# A helical minibinder against ribosomal protein uL10

The starting design is a 73-residue, three-helix minibinder that lies across a largely hydrophobic surface of large ribosomal subunit protein uL10 from *Alcanivorax borkumensis*.

Target: MPLNLEDKRAIVASVNAVAAEALSAVVADYRGLTVSQMTELRSKARETGVYLKVVRNTLAKFAVKDTEFECLNDALVGPTVLAFSKDDPGAAARLIKDFAKDHDALEVKALAVGGVTYGAQDIDVLAKLPTRDEAISQLMSVMQAPVAKFVRTLNEVPGKFVRTVAAVKDQKQSAA

Starting design: GEEMRKLARKYEEYFEFLYSVYRKMKRKSPKFFDQLMDYLEILLILLIALEGPDSPRTKKYMKMYEELEREFQ

A model of the two together, with the target as the first chain:
């Protein structure tokens, strides 16, 4: 049954709401993926907090209009899937890169961050960005006697690193 | 140590990429700014521990930190 106007409006509204708040997006060609493989991709997207949607290109172009992702219009050709990262700028890139590694039918077409389109070759840069929690854990792993050294370093520039100090304190409390 | 230097190089790369994106953004996203500043803070902590607060790299990124805070307000 073809989509009626109400269904099309609902799809556009849903995608536009995500695009207005997302940090990054990936457009990929899904031609050649089986239904089972696409179901697996959707499951992994839910696990990692990535908004994943197959949308007809005319609807997708309308949905990203007046957002930072309007720059993707030229990539919205052929059978495409959209992946948006809401809180982690690398999440969509990691999802798509990791899945494409095992399923070569999934082909990255473009990335968008900050209103700028990037090619498929740039996916690694975005995909390797650590989450905030990973970043704090990495910092803690290299600081000997972490609390004492961390405090000494911060005393050289007092009051400037409030967000990092708060995150380290939260992580230390959780680890205790 | 060597592990700390390797991590500093990674966070310099992460920050420089996000900074280049941030400078191109038509509308400066508060979420994106927070992420950018988190990486810069980590980079600065590593550089201060490795090279001290007065090294050329530490001063460069501290100046950028102050400029970014001013600009975003």
């Amino acid at each position: 049954m073809p989509l009626n106007l109400e269904d099309k409006r609902a799809i556009v509204a849903s995608v536009n709401a995500v695009a207005a708040e997302a940090l990054s997006a990936v457009v990929a060609d899904y031609r050649g993926l089986t239904v089972s493989q696409m179901t697996e991709l959707r499951s992994k997207a839910r696990e990692t907090g990535v908004y994943l949607k197959v949308v007809r290109n005319t609807l997708a172009k309308f949905a990203v209009k007046d957002t930072e992702f309007e720059c993707l219009n030229d990539a919205l050709v052929g059978p495409t899937v959209l992946a948006f990262s809401k809180d982690d700028p690398g999440a969509a890139a990691r999802l798509i890169k990791d899945f494409a590694k095992d399923h070569d039918a999934l082909e990255v077409k473009a990335l968008a961050v900050g209103g700028v389109t990037y090619g498929a070759q740039d996916i690694d840069v975005l995909a390797k960005l650590p989450t905030r929690d990973e970043a704090i854990s990495q910092l803690m792993s290299v600081m000997q006697a972490p609390v004492a050294k961390f405090v000494r370093t911060l005393n050289e520039v007092p009051g400037k690193f409030v967000r990092t100090v708060a995150a380290v304190k939260d992580q230390k409390q959780s680890a205790a | 140590g060597e592990e700390m230097r390797k991590l500093a190089r990674k966070y310099e790369e992460y920050f420089e990429f996000l900074y280049s994106v941030y400078r191109k953004m038509k509308r400066k996203s508060p979420k994106f700014f927070d992420q950018l500043m988190d990486y810069l803070e980590i980079l600065l902590i590593l550089l201060i521990a490795l090279e001290g607060p007065d090294s050329p790299r530490t001063k460069k990124y501290m100046k950028m930190y102050e400029e970014l805070e001013r600009e975003f307000q």

Binder helix 1 runs along the target from Met143 past Pro130 to Val113. Helix 2 reaches from target Pro89 to Leu139 and Phe161, and helix 3 meets target Lys160 and Phe161. All structures and binding outcomes here are computer predictions, not measurements.

Each step mutates the reference, meaning the best design so far, and is compared with it. Mutations are always in the binder, and residues numbered above 73 are always the target's.

## Helix 1 and its neighbours on helix 2

The first step, Met4Tyr, replaces a methionine resting on target Val142 and Met143. The prediction places it below the reference. The tyrosine keeps both partners and hydrogen bonds to the Val142 backbone, but binder Ile45 loses Leu154, so the ring may disturb the fit elsewhere.

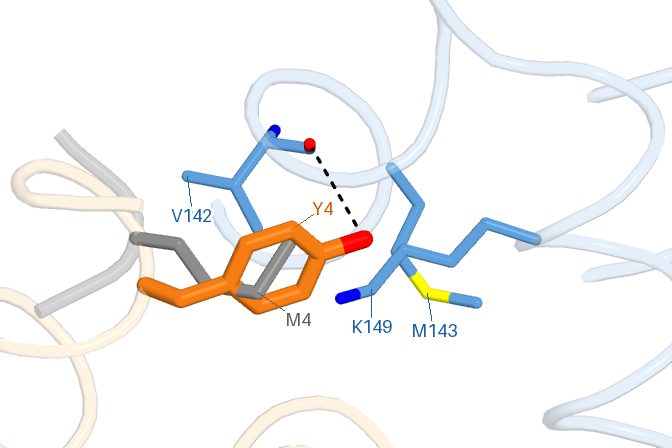
Met4Tyr beside target Val142, Met143 and Lys149, with the old side chain gray, the new one orange and target residues blue. Dashes in these pictures mark polar contacts in a single prediction; some don't hold up in repeat predictions, and the text doesn't count them.

Leu7Tyr/Tyr14Trp/Tyr39Asp changes a leucine on Gln138 and Val142, and two tyrosines that share Leu129 and Pro130. Binding is expected to be far weaker than the reference's. The variant cannot be placed reliably on the target, so there are no contacts to explain the loss.

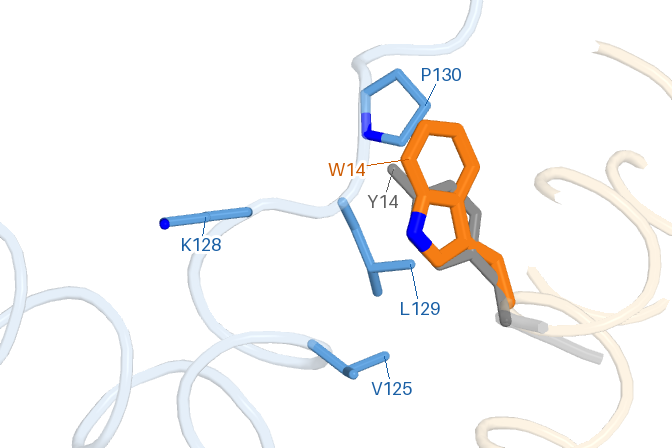
Tyr14Trp with target Val125, Lys128, Leu129 and Pro130.

Tyr14Gln/Phe17Ile replaces two rings, the first covering Lys128 through Pro130 and the second Tyr118 and Val125. Modelled in complex, the variant seems a much weaker binder. Gln14 keeps only Leu129 and Ile17 only Val125, suggesting that broad aromatic coverage matters at one or both positions.

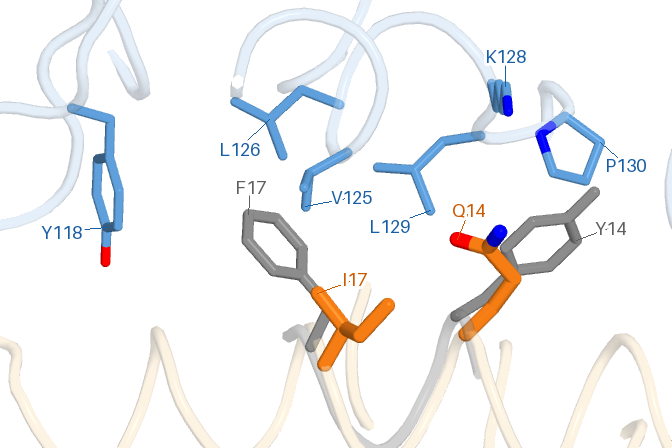
Tyr14Gln/Phe17Ile with target Tyr118, Val125, Leu129 and Pro130.

Phe32Leu/Leu46Trp alters residues lying against Val113 and Leu139, respectively. The variant shows far poorer predicted binding. Trp46 adds Val142 and Met143, but Leu32 leaves Val113 and only grazes target Leu23, and contacts elsewhere disappear. Either a gap at 32 or crowding at 46 could be responsible.

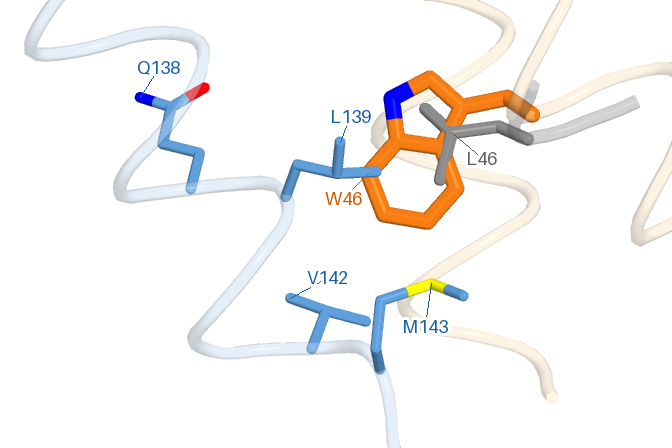
Leu46Trp with target Gln138, Leu139, Val142 and Met143.

Ile45Lys changes a side chain set among Leu139, Leu154 and Thr164. Modelling suggests a large loss of affinity. The lysine retains only Leu139, and placing a charge in these mostly nonpolar surroundings is probably costly.

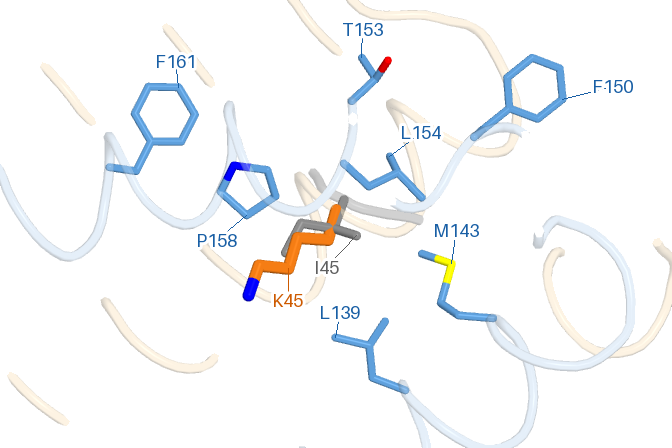
Ile45Lys with target Leu139, Met143, Phe150, Leu154 and Phe161.

Glu3Pro/Tyr11Glu replaces a glutamate that skims Val142 and a tyrosine that covers Pro130 and Ala135 while hydrogen bonding to Gln138. The calculation puts it below the reference. Glu11 scarcely reaches the tyrosine's partners, which may account for the drop, although the proline could also unsettle the helix.

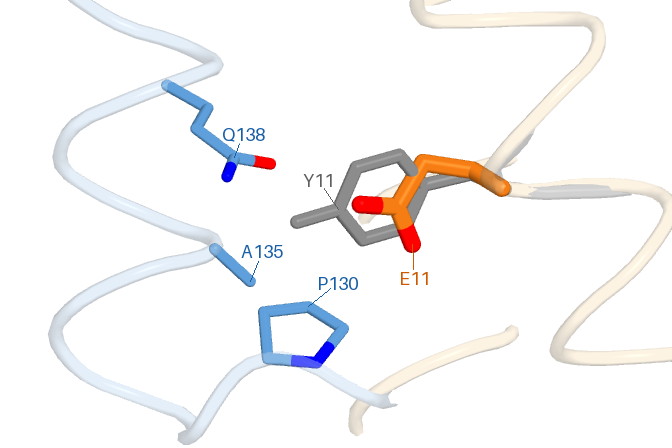
Tyr11Glu with target Pro130, Ala135 and Gln138.

Tyr11Phe/Val21Thr/Gln35Phe changes the same tyrosine, a valine on Val113 and Tyr118, and a glutamine on Pro89. Binding is expected to be stronger, and this variant becomes the reference. Phe11 keeps its packing without the Gln138 bond, and Phe35 sits on Pro89. Thr21 touches Val113 and Val116 and hydrogen bonds to Tyr118, while binder Glu69 gains a salt bridge to Lys160. The new hydrogen bond and the ring against proline are both plausible contributors, but neither is tested alone.

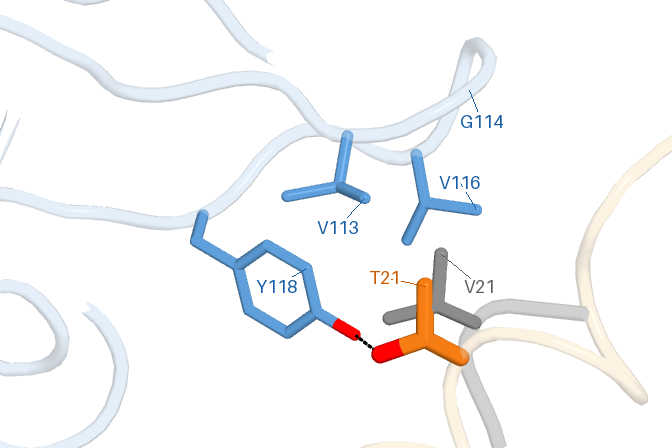
Val21Thr with target Val113, Gly114, Val116 and Tyr118.

Leu18Arg replaces a leucine at the edge of contact with Leu129. In the modelled complex, it appears to bind far more weakly than the new reference. The arginine does reach Leu129, but the cost of partly burying its charge probably outweighs that contact.

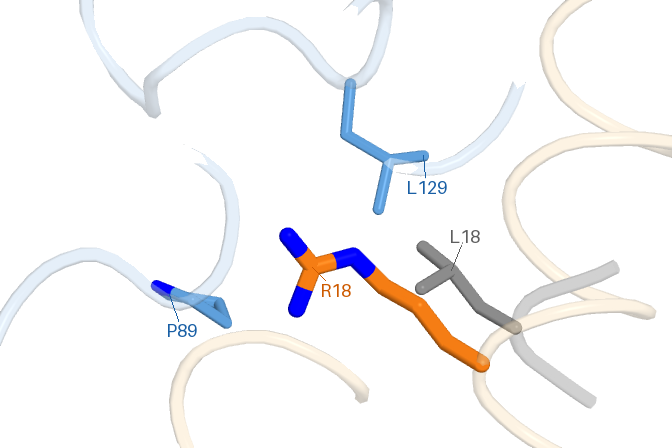
Leu18Arg with target Pro89 and Leu129.

## The helix 2 face and its flanks

Tyr14Asp/Glu41Leu/Ile45Tyr changes a tyrosine on Leu129 and Pro130, a glutamate on Phe161, and an isoleucine now on Leu139, Leu154 and Phe161. The variant shows much poorer computed binding. Leu41 adds Val157, and Tyr45 reaches Met143, Phe150 and the Ala145 backbone, but Asp14 loses Pro130. A charge beside Leu129 or excess bulk at 45 may outweigh the added contacts.

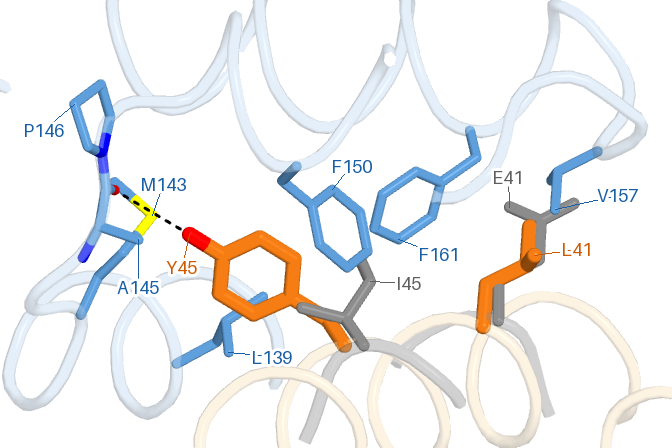
Glu41Leu/Ile45Tyr with target Leu139, Met143, Ala145, Phe150, Val157 and Phe161.

Asp38Met/Glu66Arg replaces an aspartate salt-bridged to Arg132 and a helix 3 glutamate with no stable target partner in the reference. Modelling suggests a gain in affinity, and both mutations are carried forward. Met38 lies against Arg132, Arg66 finds no lasting partner, and binder Glu13 gains a salt bridge to Lys128. Methionine may suit the aliphatic stem of Arg132, though an indirect effect of Arg66 remains possible.

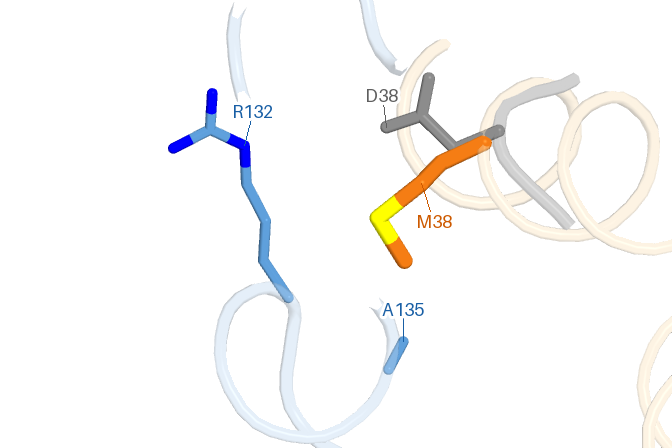
Asp38Met with target Arg132 and Ala135.

Glu13Val/Tyr39Leu/Ala49Gly alters that Lys128 partner, a tyrosine that touches Pro130 and bonds to its backbone, and an alanine grazing Phe150. The prediction places it about level with the reference, which is kept. The new residues make little or no contact, but binder Tyr14 bonds to the Lys128 backbone and Leu18 settles on Leu129, perhaps compensating.

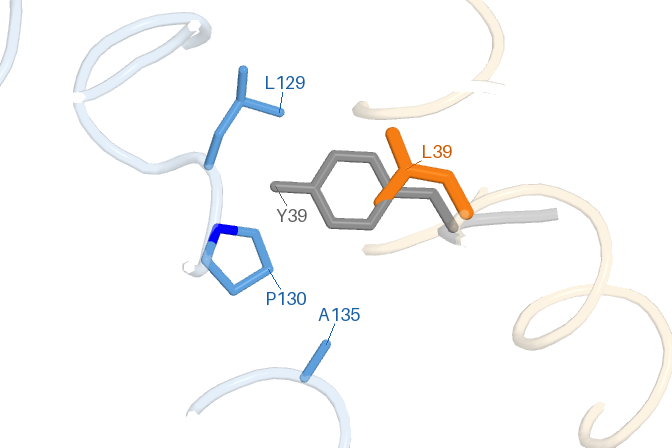
Tyr39Leu with target Leu129, Pro130 and Ala135.

Phe35Ile/Ile42Asn/Ile45Asn changes the ring on Asp88 and Pro89, an isoleucine on Ala135 and Leu139, and another now among Leu139, Met143, Phe150, Val151 and Phe161. Expected binding is far weaker than the reference's. The binder shifts, with Ile35 keeping only Pro89, Asn42 only Leu139, and Asn45 meeting Val147 and Val151. Small polar amides probably match this hydrophobic patch poorly.

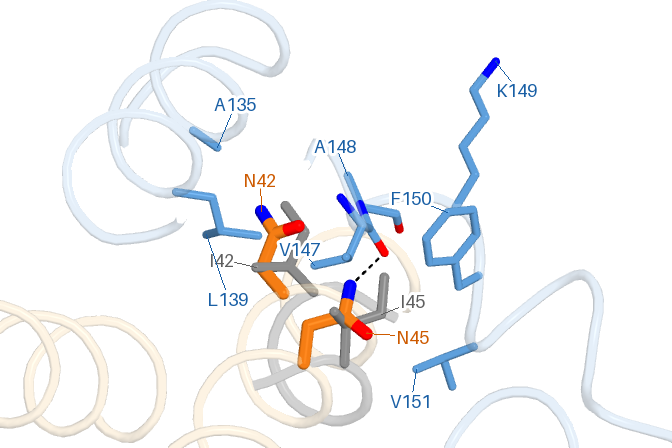
Ile42Asn/Ile45Asn with target Ala135, Leu139, Val147, Phe150 and Val151.

Phe17Leu/Leu46Arg replaces the ring on Tyr118, Val125 and Leu126 and the leucine on Leu139. Modelled with the target, the variant seems a much weaker binder. Leu17 keeps those partners and adds Asp122, and Arg46 still meets Leu139, but binder Ile42 loses Leu139 and Glu13 loses its salt bridge. Charge beside Leu139 is a likely cause, though the missing ring may also count.

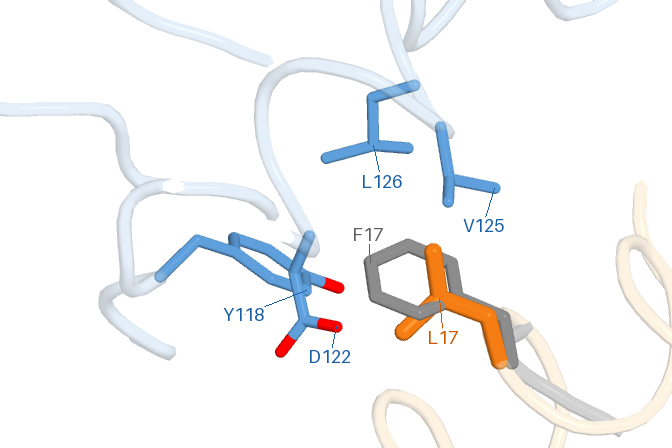
Phe17Leu with target Tyr118, Asp122, Val125 and Leu126.

## The rim of the interface

Phe33Tyr adds a hydroxyl to a ring that only brushes Arg163. Predicted binding is essentially unchanged, and the mutation is not retained. The tyrosine is just as marginal a contact, consistent with a peripheral position.

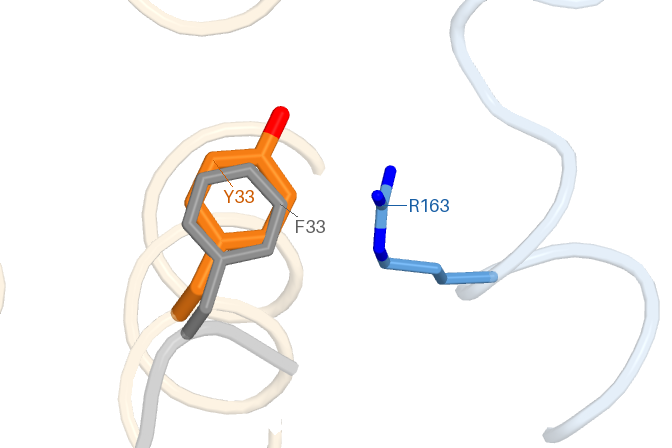
Phe33Tyr with target Arg163.

Met25Gln changes a loop residue resting on Gly114. Modelling suggests that affinity stays about the same, so the reference stands. The glutamine keeps the contact and adds a hydrogen bond to the Gly114 backbone, which may merely replace bonds to water.

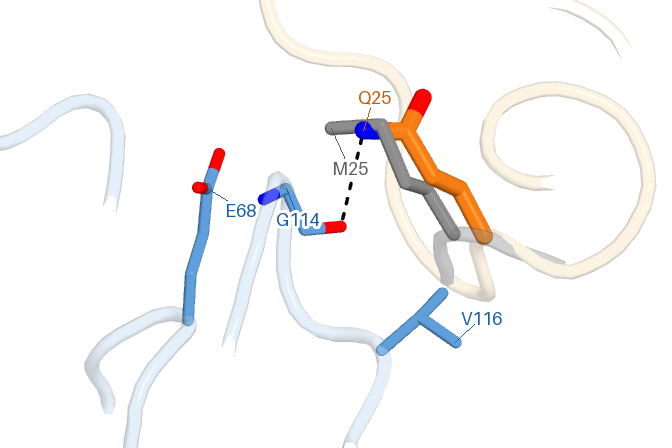
Met25Gln with target Glu68, Gly114 and Val116.

## Around target Leu129 and Pro130

Phe11Trp/Tyr65Glu alters the ring on Pro130 and Ala135 and a helix 3 tyrosine on Phe161. The calculation ranks it below the reference. Trp11 keeps its packing and restores a hydrogen bond to Gln138, but Glu65 has no lasting target contact and binder Glu13 loses its salt bridge. Lost packing on Phe161 or the larger ring at 11 could explain the decline.

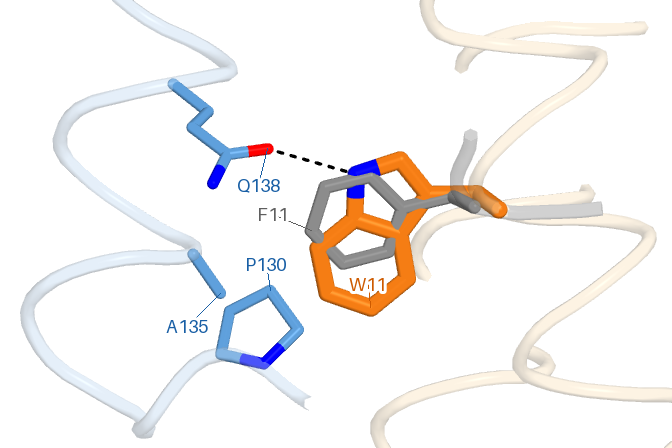
Phe11Trp with target Pro130, Ala135 and Gln138.

Leu18Met changes the leucine that lightly touches Leu129. Binding is expected to be stronger than the reference's, and the mutation is kept. Met18 packs against Leu129, and the gain comes despite binder Asp54 lying near the like-charged Glu156. Since arginine also reaches Leu129 yet fares badly, this position seems to reward reach without charge.

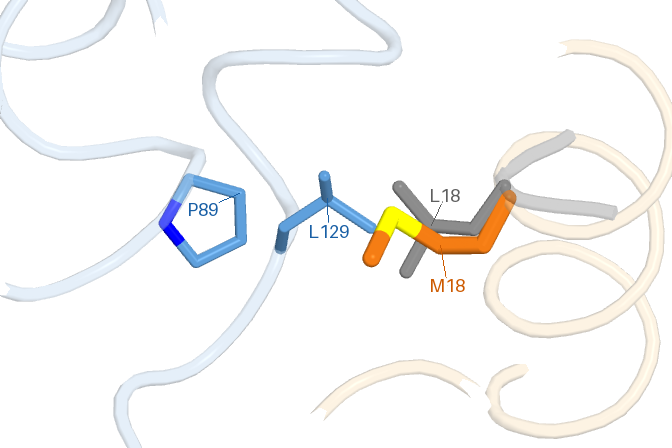
Leu18Met with target Pro89 and Leu129.

## The whole interface

The best design carries Tyr11Phe/Leu18Met/Val21Thr/Gln35Phe/Asp38Met/Glu66Arg. It is predicted to bind far better than the starting design, and its interface is modelled with confidence.

Final design: GEEMRKLARKFEEYFEFMYSTYRKMKRKSPKFFDFLMMYLEILLILLIALEGPDSPRTKKYMKMYRELEREFQ

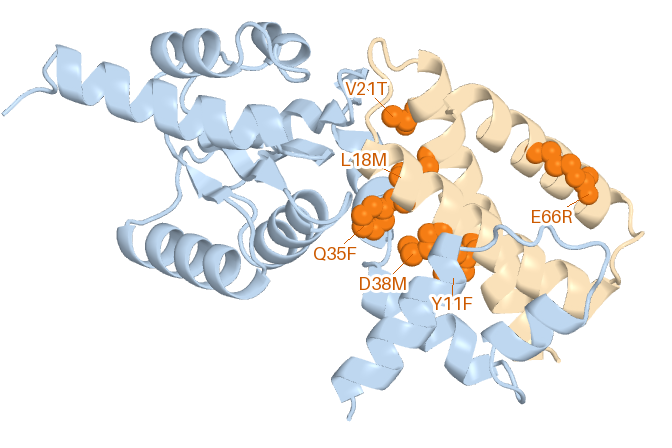
The final complex, with the target pale blue, the binder pale orange and side chains that differ from the start as orange spheres.

Along binder helix 1, the predictions favor a mostly nonpolar face over target Val125, Leu129, Pro130 and Ala135, formed by the rings of Phe11, Tyr14 and Phe17 and a flexible, uncharged Met18. At its ends, methionine is preferred to tyrosine at 4, and Thr21 offers a hydroxyl to Tyr118.

On helix 2, they favor aliphatic residues at 42, 45 and 46 around target Leu139, with Ile45 extending to Phe150 and Phe161. Binder Phe32 on Val113, Phe35 on Pro89, Met38 on Arg132 and, from helix 3, Tyr65 on Phe161 extend the packing. Of these preferences, only those at 4, 18 and 45 rest on single mutations; the others are inferred from combinations.

Positions 25, 33 and 39 tolerate glutamine, tyrosine and leucine, respectively, and an extra hydrogen bond does not assure a gain. Above all, the predictions disfavor charge at 18 or 45, and variants that put charged or small polar side chains at 11, 14, 42 or 46, where the target presents a hydrophobic surface.